Recognition of the subtilase AB5 toxin binding subunit by a helical minibinder

The binding subunit of an Escherichia subtilase family AB5 toxin posed a problem of mixed chemistry. At the site in question, a helix bearing tyrosine, leucine, methionine and threonine lay beside a strand and a loop with accessible peptide groups. A partner had to cover nonpolar surface without stranding polar atoms away from water.

The target sequence was: MKVWSALFLFMLVFTSPAKAEWTGDKTEGMYSEVMINKIHTGQFNSSPYFCLEAEQSEDKTIKACLLRNDSKWHPSFDTLYLQTMYFYTTGERIRLYYEPNVWSNEDFKKSLTSNALVGYSTCKEEACFGPRREKDK

The starting binder, a helical protein of 88 residues, was: HMSEAEKQEIWNAIMEGLTPNFRALRKLEAEGKGDPEEIKRLKAEGRKITNVLLGMQAAGRIPEDELEASEVAFDALEPKVKALVEAN

Computed backbone of the complex, before any changes:
């Protein structure tokens, strides 16, 4: 029965847990140490959205929007809206994560942005908590 | 008894008023001006008001008693921030 024991061990070696991955890991970017200076809310195709503009310096700004019904980021819409309002109000510098080229309507892009808001990290003394992304500014 | 529109106007006014007070405190802190412990206490007062108002947003309602308490808290906060700025 040693052959059967080896088969059981072999089968156990081939079973792996499901992998967990960040949504947008290779496609998203980030801006560290930004302050949210402007917010905007509205409706697009009868669905709520909000936008922000954040400033790293006078020459470096980032805009991002989130549409409730049109994004893989939809489950976080309400949480990200409250976090956006909180950081806008407190004026603290934070890290902003975004995914480029999400919003494709030409008028929306021209008036606002094609960037989707993905998330935030807090920062202390120029150190921000959270993973780094290749599109780092 | 306040109408829903009147409650929203007060809510907006407090939220809009919080932003410049936080910015003033952060500027003093960045410049090393003012008592650091007082800046910390005033930021905590502002965060408490902010959390209460955003809790109303999350709940989708503006209870009149909580709004009035927030207005009182903001009216207490703003003069302290102004005095700290003027002294420094």
């Amino acid at each position: 029965m040693k052959v059967w024991s080896a088969l059981f061990l072999f089968m156990l070696v081939f079973t792996s847990p499901a992998k967990a991955e960040w949504t947008g890991d290779k496609t998203e970017g980030m801006y560290s140490e930004v302050m949210i200076n402007k917010i905007h809310t509205g409706q697009f195709n009868s669905s709520p959205y909000f936008c922000l503009e954040a400033e790293q310096s006078e020459d470096k700004t980032i805009k991002a929007c989130l549409l409730r019904n049109d994004s893989k980021w939809h489950p976080s819409f309400d949480t990200l809206y409250l976090q956006t309002m909180y950081f806008y109000t407190t004026g603290e510098r934070i890290r902003l994560y975004y995914e480029p080229n999400v919003w494709s309507n030409e008028d929306f892009k021209k008036s606002l942005t094609s960037n989707a808001l993905v998330g935030y990290s807090t920062c202390k003394e120029e150190a921000c908590f959270g993973p780094r992304r290749e599109k780092d500014k | 008894h306040m109408s829903e529109a009147e409650k929203q106007e007060i809510w907006n006014a407090i939220m809009e008023g919080l932003t410049p007070n936080f910015r003033a405190l952060r500027k003093l802190e960045a410049e090393g001006k003012g008592d650091p412990e007082e800046i910390k206490r005033l930021k905590a007062e502002g965060r408490k008001i902010t959390n209460v108002l955003l809790g109303m947003q999350a709940a989708g309602r503006i209870p009149e008693d909580e709004l009035e308490a927030s207005e009182v808290a903001f009216d207490a906060l703003e003069p302290k921030v102004k005095a700290l700025v003027e002294a420094n």

All structures were computed, and calculation rather than experiment decided whether a substitution strengthened, weakened or preserved binding. Each mutant was made from, and compared with, the best design so far, called the parent.

(1) T50L altered a threonine in the binder's second helix that rested against target Tyr86 and Thr89. With T50L in place, the binder was predicted to outbind the parent. Leucine kept both partners, and its larger, wholly nonpolar side chain probably covered them better. Among other shifts, binder Thr19 replaced Leu18 against target Thr89, while binder Arg47 gained a hydrogen bond to target Tyr86 and binder Arg26 lost one to the target backbone. This mutant became the parent.

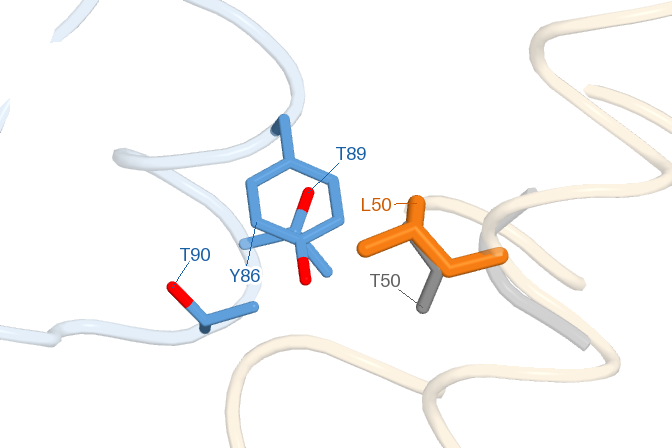
T50L is shown with the old side chain in gray, the new one in orange, and target Tyr86, Thr89 and Thr90 in blue. These views use one predicted model apiece and draw its polar contacts as dashes; the description keeps to bonds found in a majority of the models.

(2) R23M replaced a first-helix arginine that hydrogen-bonded to target Asn37 and to the backbone of target Ile36 and Tyr88. For this mutant, predicted affinity fell steeply relative to the parent. No reliable binding arrangement emerged, presumably because methionine could not donate the hydrogen bonds supplied by the guanidinium group.

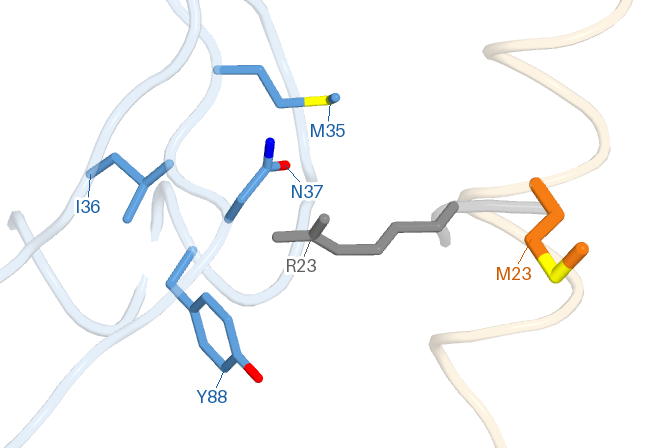
R23M is overlaid on the parent's pose beside target Met35, Ile36, Asn37 and Tyr88.

(3) G55R introduced arginine at a second-helix position with no persistent target contact. Relative to the parent, it made an equivalent binder in the model. The arginine also found no lasting partner, which probably explained the tolerance, although some contacts shifted elsewhere. The substitution was not kept.

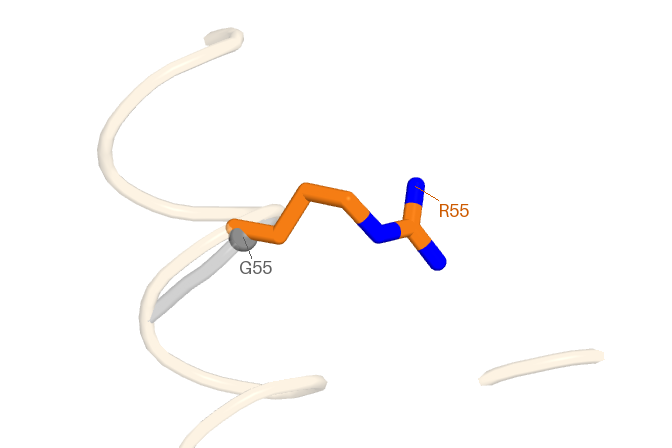
G55R is shown with no target residue near enough to draw.

(4) F22S removed a first-helix aromatic ring that lay across target Thr89 and Thr90. The mutant was expected to lose much of its affinity. It could not be placed on the target with confidence, and serine was probably too small and polar to cover the threonine methyl groups.

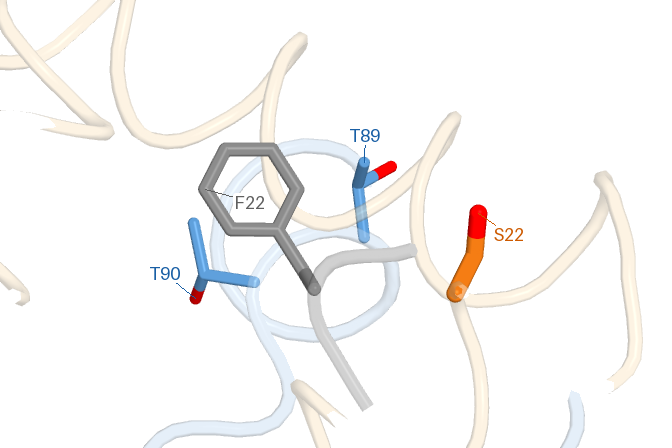
F22S is overlaid on the parent's pose beside target Thr89 and Thr90.

(5) M15K changed a first-helix methionine that leaned on target Met85. Following the substitution, the modelled complex was far less stable. Lysine only grazed target Tyr88, and new contacts from binder Trp11 to target Ile39, Met85 and Tyr88 did not compensate. A charged group was probably a poor replacement in this nonpolar pairing.

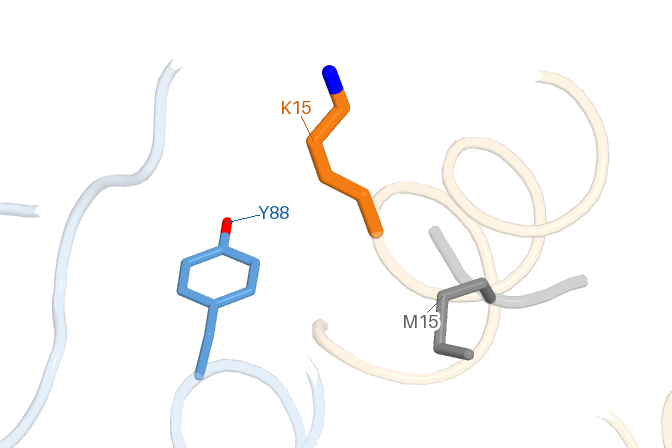
M15K is shown near target Tyr88, with the parent overlaid on the mutant's pose.

(6) Q57L replaced a second-helix glutamine that touched target Tyr81 and Leu82. With Q57L in place, the binder was predicted to underperform the parent. Leucine lost both partners and merely brushed target Met85, although binder Trp11 and Ile14 gained contacts. Glutamine's reach may have mattered more here than added hydrophobicity.

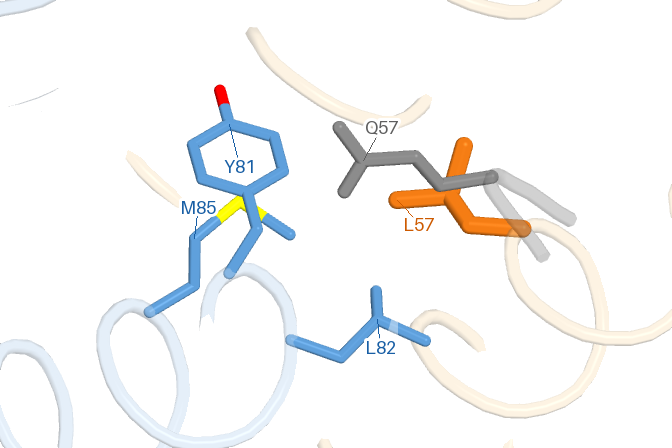
Q57L is shown with target Tyr81, Leu82 and Met85.

(7) F22Y added a hydroxyl to the binder ring that covered target Thr89 and Thr90. Relative to the parent, it made a much poorer binder in the calculation. No convincing complex was found. The hydroxyl may have been crowded or buried without a partner; together with the serine result, this suggested a need for a large ring free of polar groups.

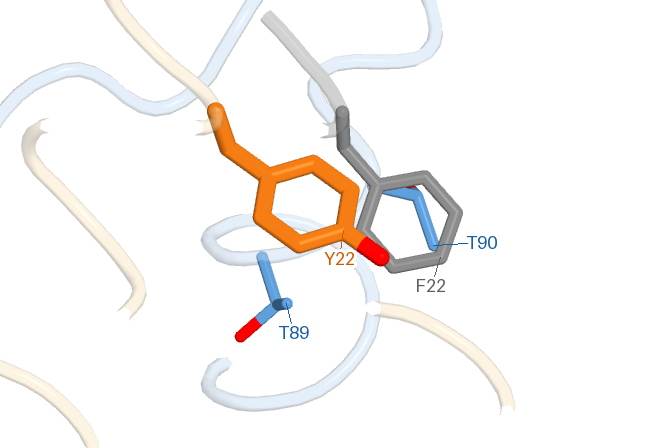
F22Y is shown with target Thr89 and Thr90.

(8) L18F enlarged a first-helix leucine that scarcely reached target Thr89. The mutant was predicted to suffer a large loss of affinity. Phenylalanine did settle against Thr89, but binder Thr19 lost its contact with that same target residue. The ring may have disturbed its neighbour's fit at a cost exceeding any gain.

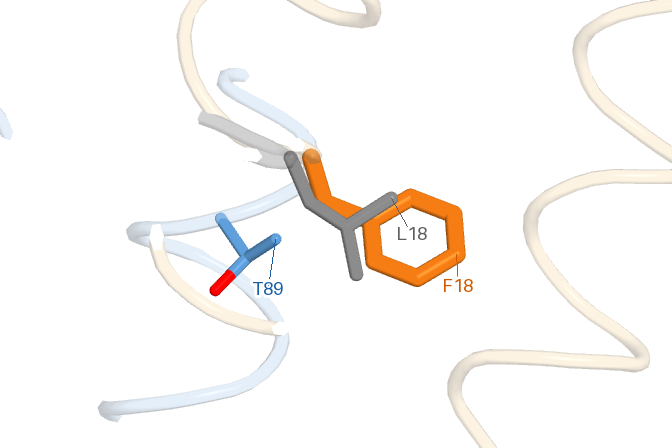
L18F is shown with target Thr89.

(9) T19M lengthened the first-helix threonine that sat against target Thr89. Following this substitution, the computed complex was much less stable. Its geometry was uncertain, but a long methionine plausibly could not fit where a compact side chain had approached the target helix.

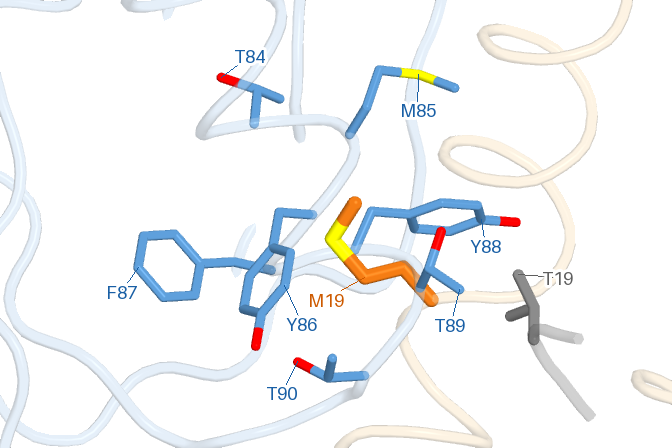
T19M is overlaid on the parent's pose beside target residues Thr84 through Thr90.

(10) R23L exchanged the binder arginine that bonded to target Ile36, Asn37 and Tyr88 for a branched hydrocarbon. With leucine in place, the binder was expected to fall far short of the parent. As with methionine, no dependable pose resulted, supporting the inference that nonpolar bulk could not replace these hydrogen bonds.

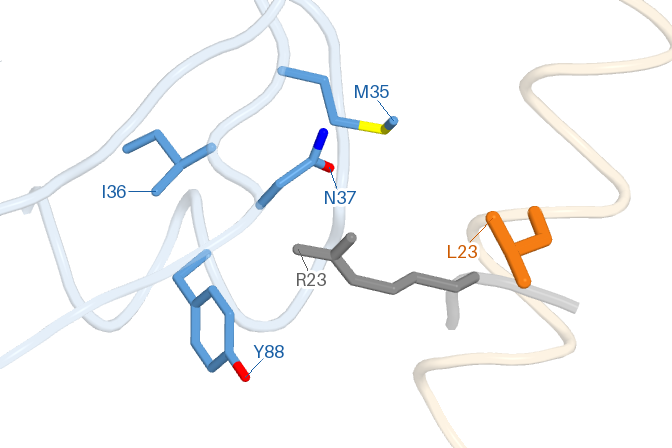
R23L is overlaid on the parent's pose beside target Met35, Ile36, Asn37 and Tyr88.

(11) L50N put an amide where the binder's leucine met target Tyr86 and Thr89. For this mutant, computed affinity dropped sharply. The binding mode was left unresolved. Because asparagine resembles leucine in shape, polarity was the likely fault, consistent with partly nonpolar threonine falling between the two.

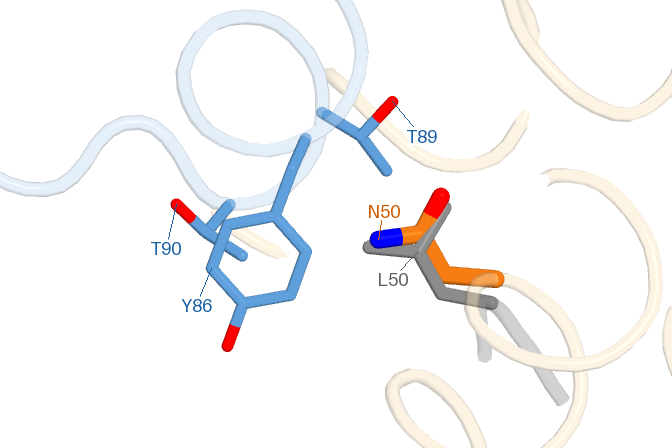
L50N is shown with target Tyr86, Thr89 and Thr90.

(12) N51L replaced a second-helix asparagine in glancing contact with target Tyr86. Relative to the parent, it produced a better predicted binder. Leucine lay against the tyrosine, probably extending the nonpolar patch formed by binder Leu50. Binder Trp11 and Leu54 also engaged target Met85, while binder Thr19 left target Thr89. This mutant, T50L/N51L, became the parent.

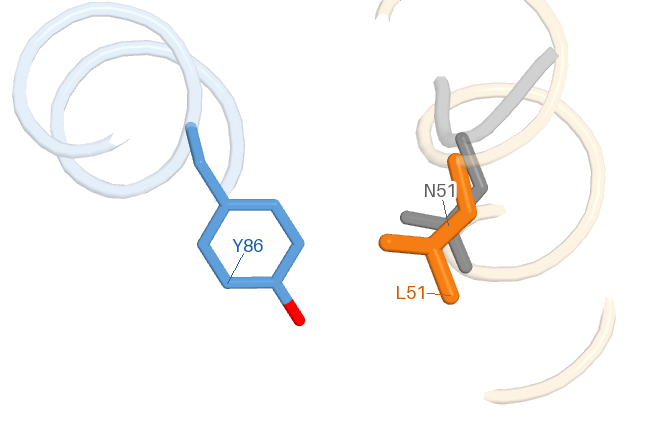
N51L is shown with target Tyr86.

(13) E16D shortened a first-helix glutamate that had no lasting target partner. Following E16D, the complex was predicted to be far less stable, and no well-defined pose was obtained. The contacts did not explain this; aspartate's lower helix propensity was one possible cause.

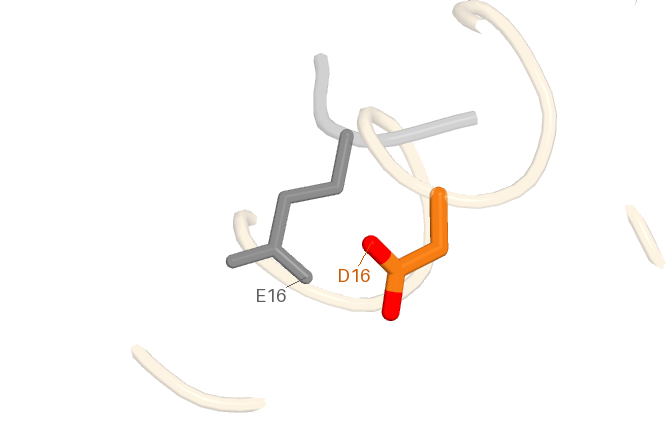
E16D is overlaid on the parent's pose, with no target residue near enough to draw.

(14) N12D placed a negative charge at another first-helix position lacking consistent target contact. With N12D in place, the modelled binder greatly underperformed the parent. Its placement on the target became unreliable. No lost contact accounted for the result, though an unfavorable electrostatic effect was conceivable.

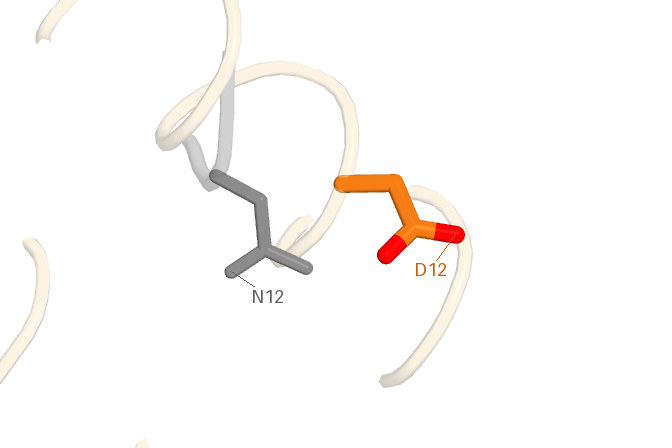
N12D is shown with no target residue within drawing range.

(15) D65E lengthened a third-helix aspartate that did not steadily touch the target. For this mutant, predicted affinity stayed about level. Glutamate likewise remained unengaged, and preserving the charge probably left little to change. The parent was retained.

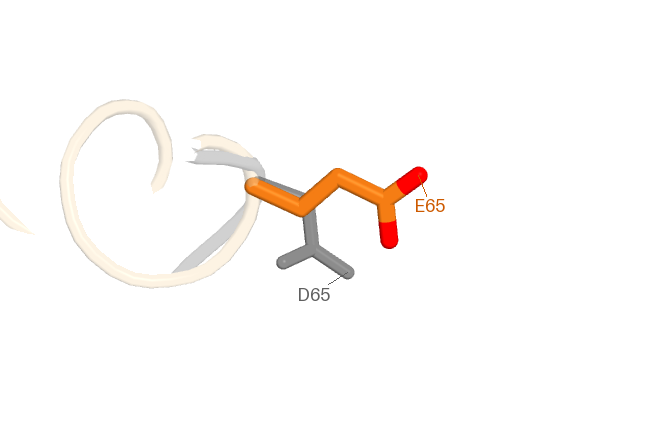
D65E is shown with no target residue close enough to appear.

(16) G46A added a methyl group to a second-helix glycine without a regular target contact. Relative to the parent, it made a far poorer binder in the prediction. Alanine found no steady partner either, but binder Arg26 lost target Glu92, while binder Ile14 and Thr19 engaged target Thr89 and binder Met15 met target Ile39. These shifts gave no clear explanation, although the methyl might have altered how the binder's helices fitted together.

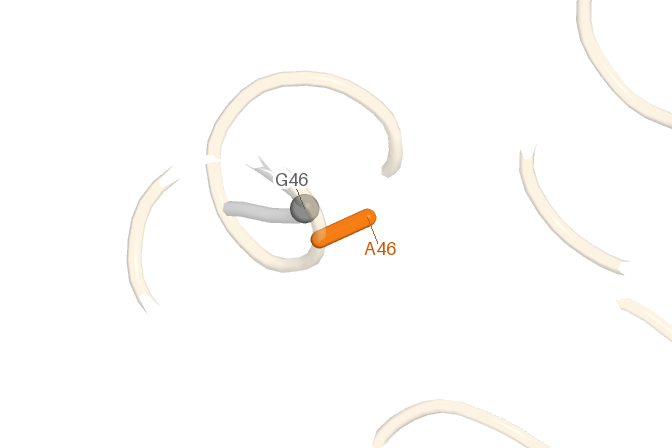
G46A is shown with no target residue near enough to draw.

The best design overall was T50L/N51L, predicted to bind far better than the starting binder. Its sequence was: HMSEAEKQEIWNAIMEGLTPNFRALRKLEAEGKGDPEEIKRLKAEGRKILLVLLGMQAAGRIPEDELEASEVAFDALEPKVKALVEAN

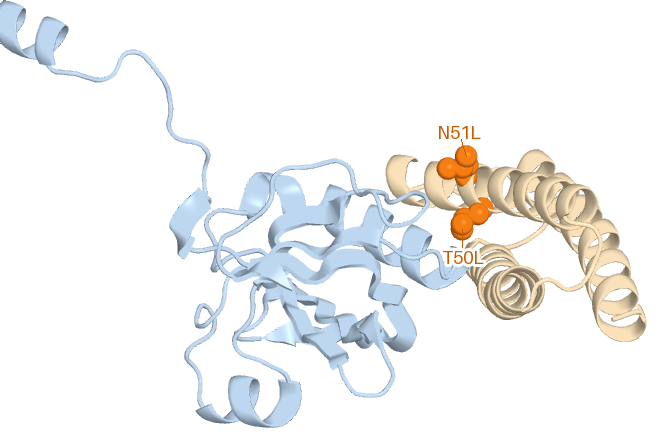
The whole final complex is shown with the target in pale blue, the binder in pale orange and the T50L/N51L side chains as orange spheres.

The predictions favored a nonpolar patch flanked by hydrogen-bond donors. On the binder's second helix, leucines at 50, 51 and 54 together covered target Met85, Tyr86 and Thr89, while Gln57 reached target Leu82 and was preferred to leucine. On the first helix, the favored residues were an unsubstituted Phe22 ring over target Thr89 and Thr90, a compact Thr19 beside target Tyr88, and Arg23 bonding to target Asn37 and the backbone of Ile36 and Tyr88. Binder Arg26 bonded to the backbone of target Thr90, and binder Trp11 met target Met85, though neither was varied.

The predictions disfavored an amide at binder position 50, lysine at 15, a hydroxyl at 22, nonpolar replacements at 23 and added bulk at 18 or 19. They also favored retaining binder Asn12, Glu16 and Gly46, where even small substitutions were costly despite the absence of steady contact with the target.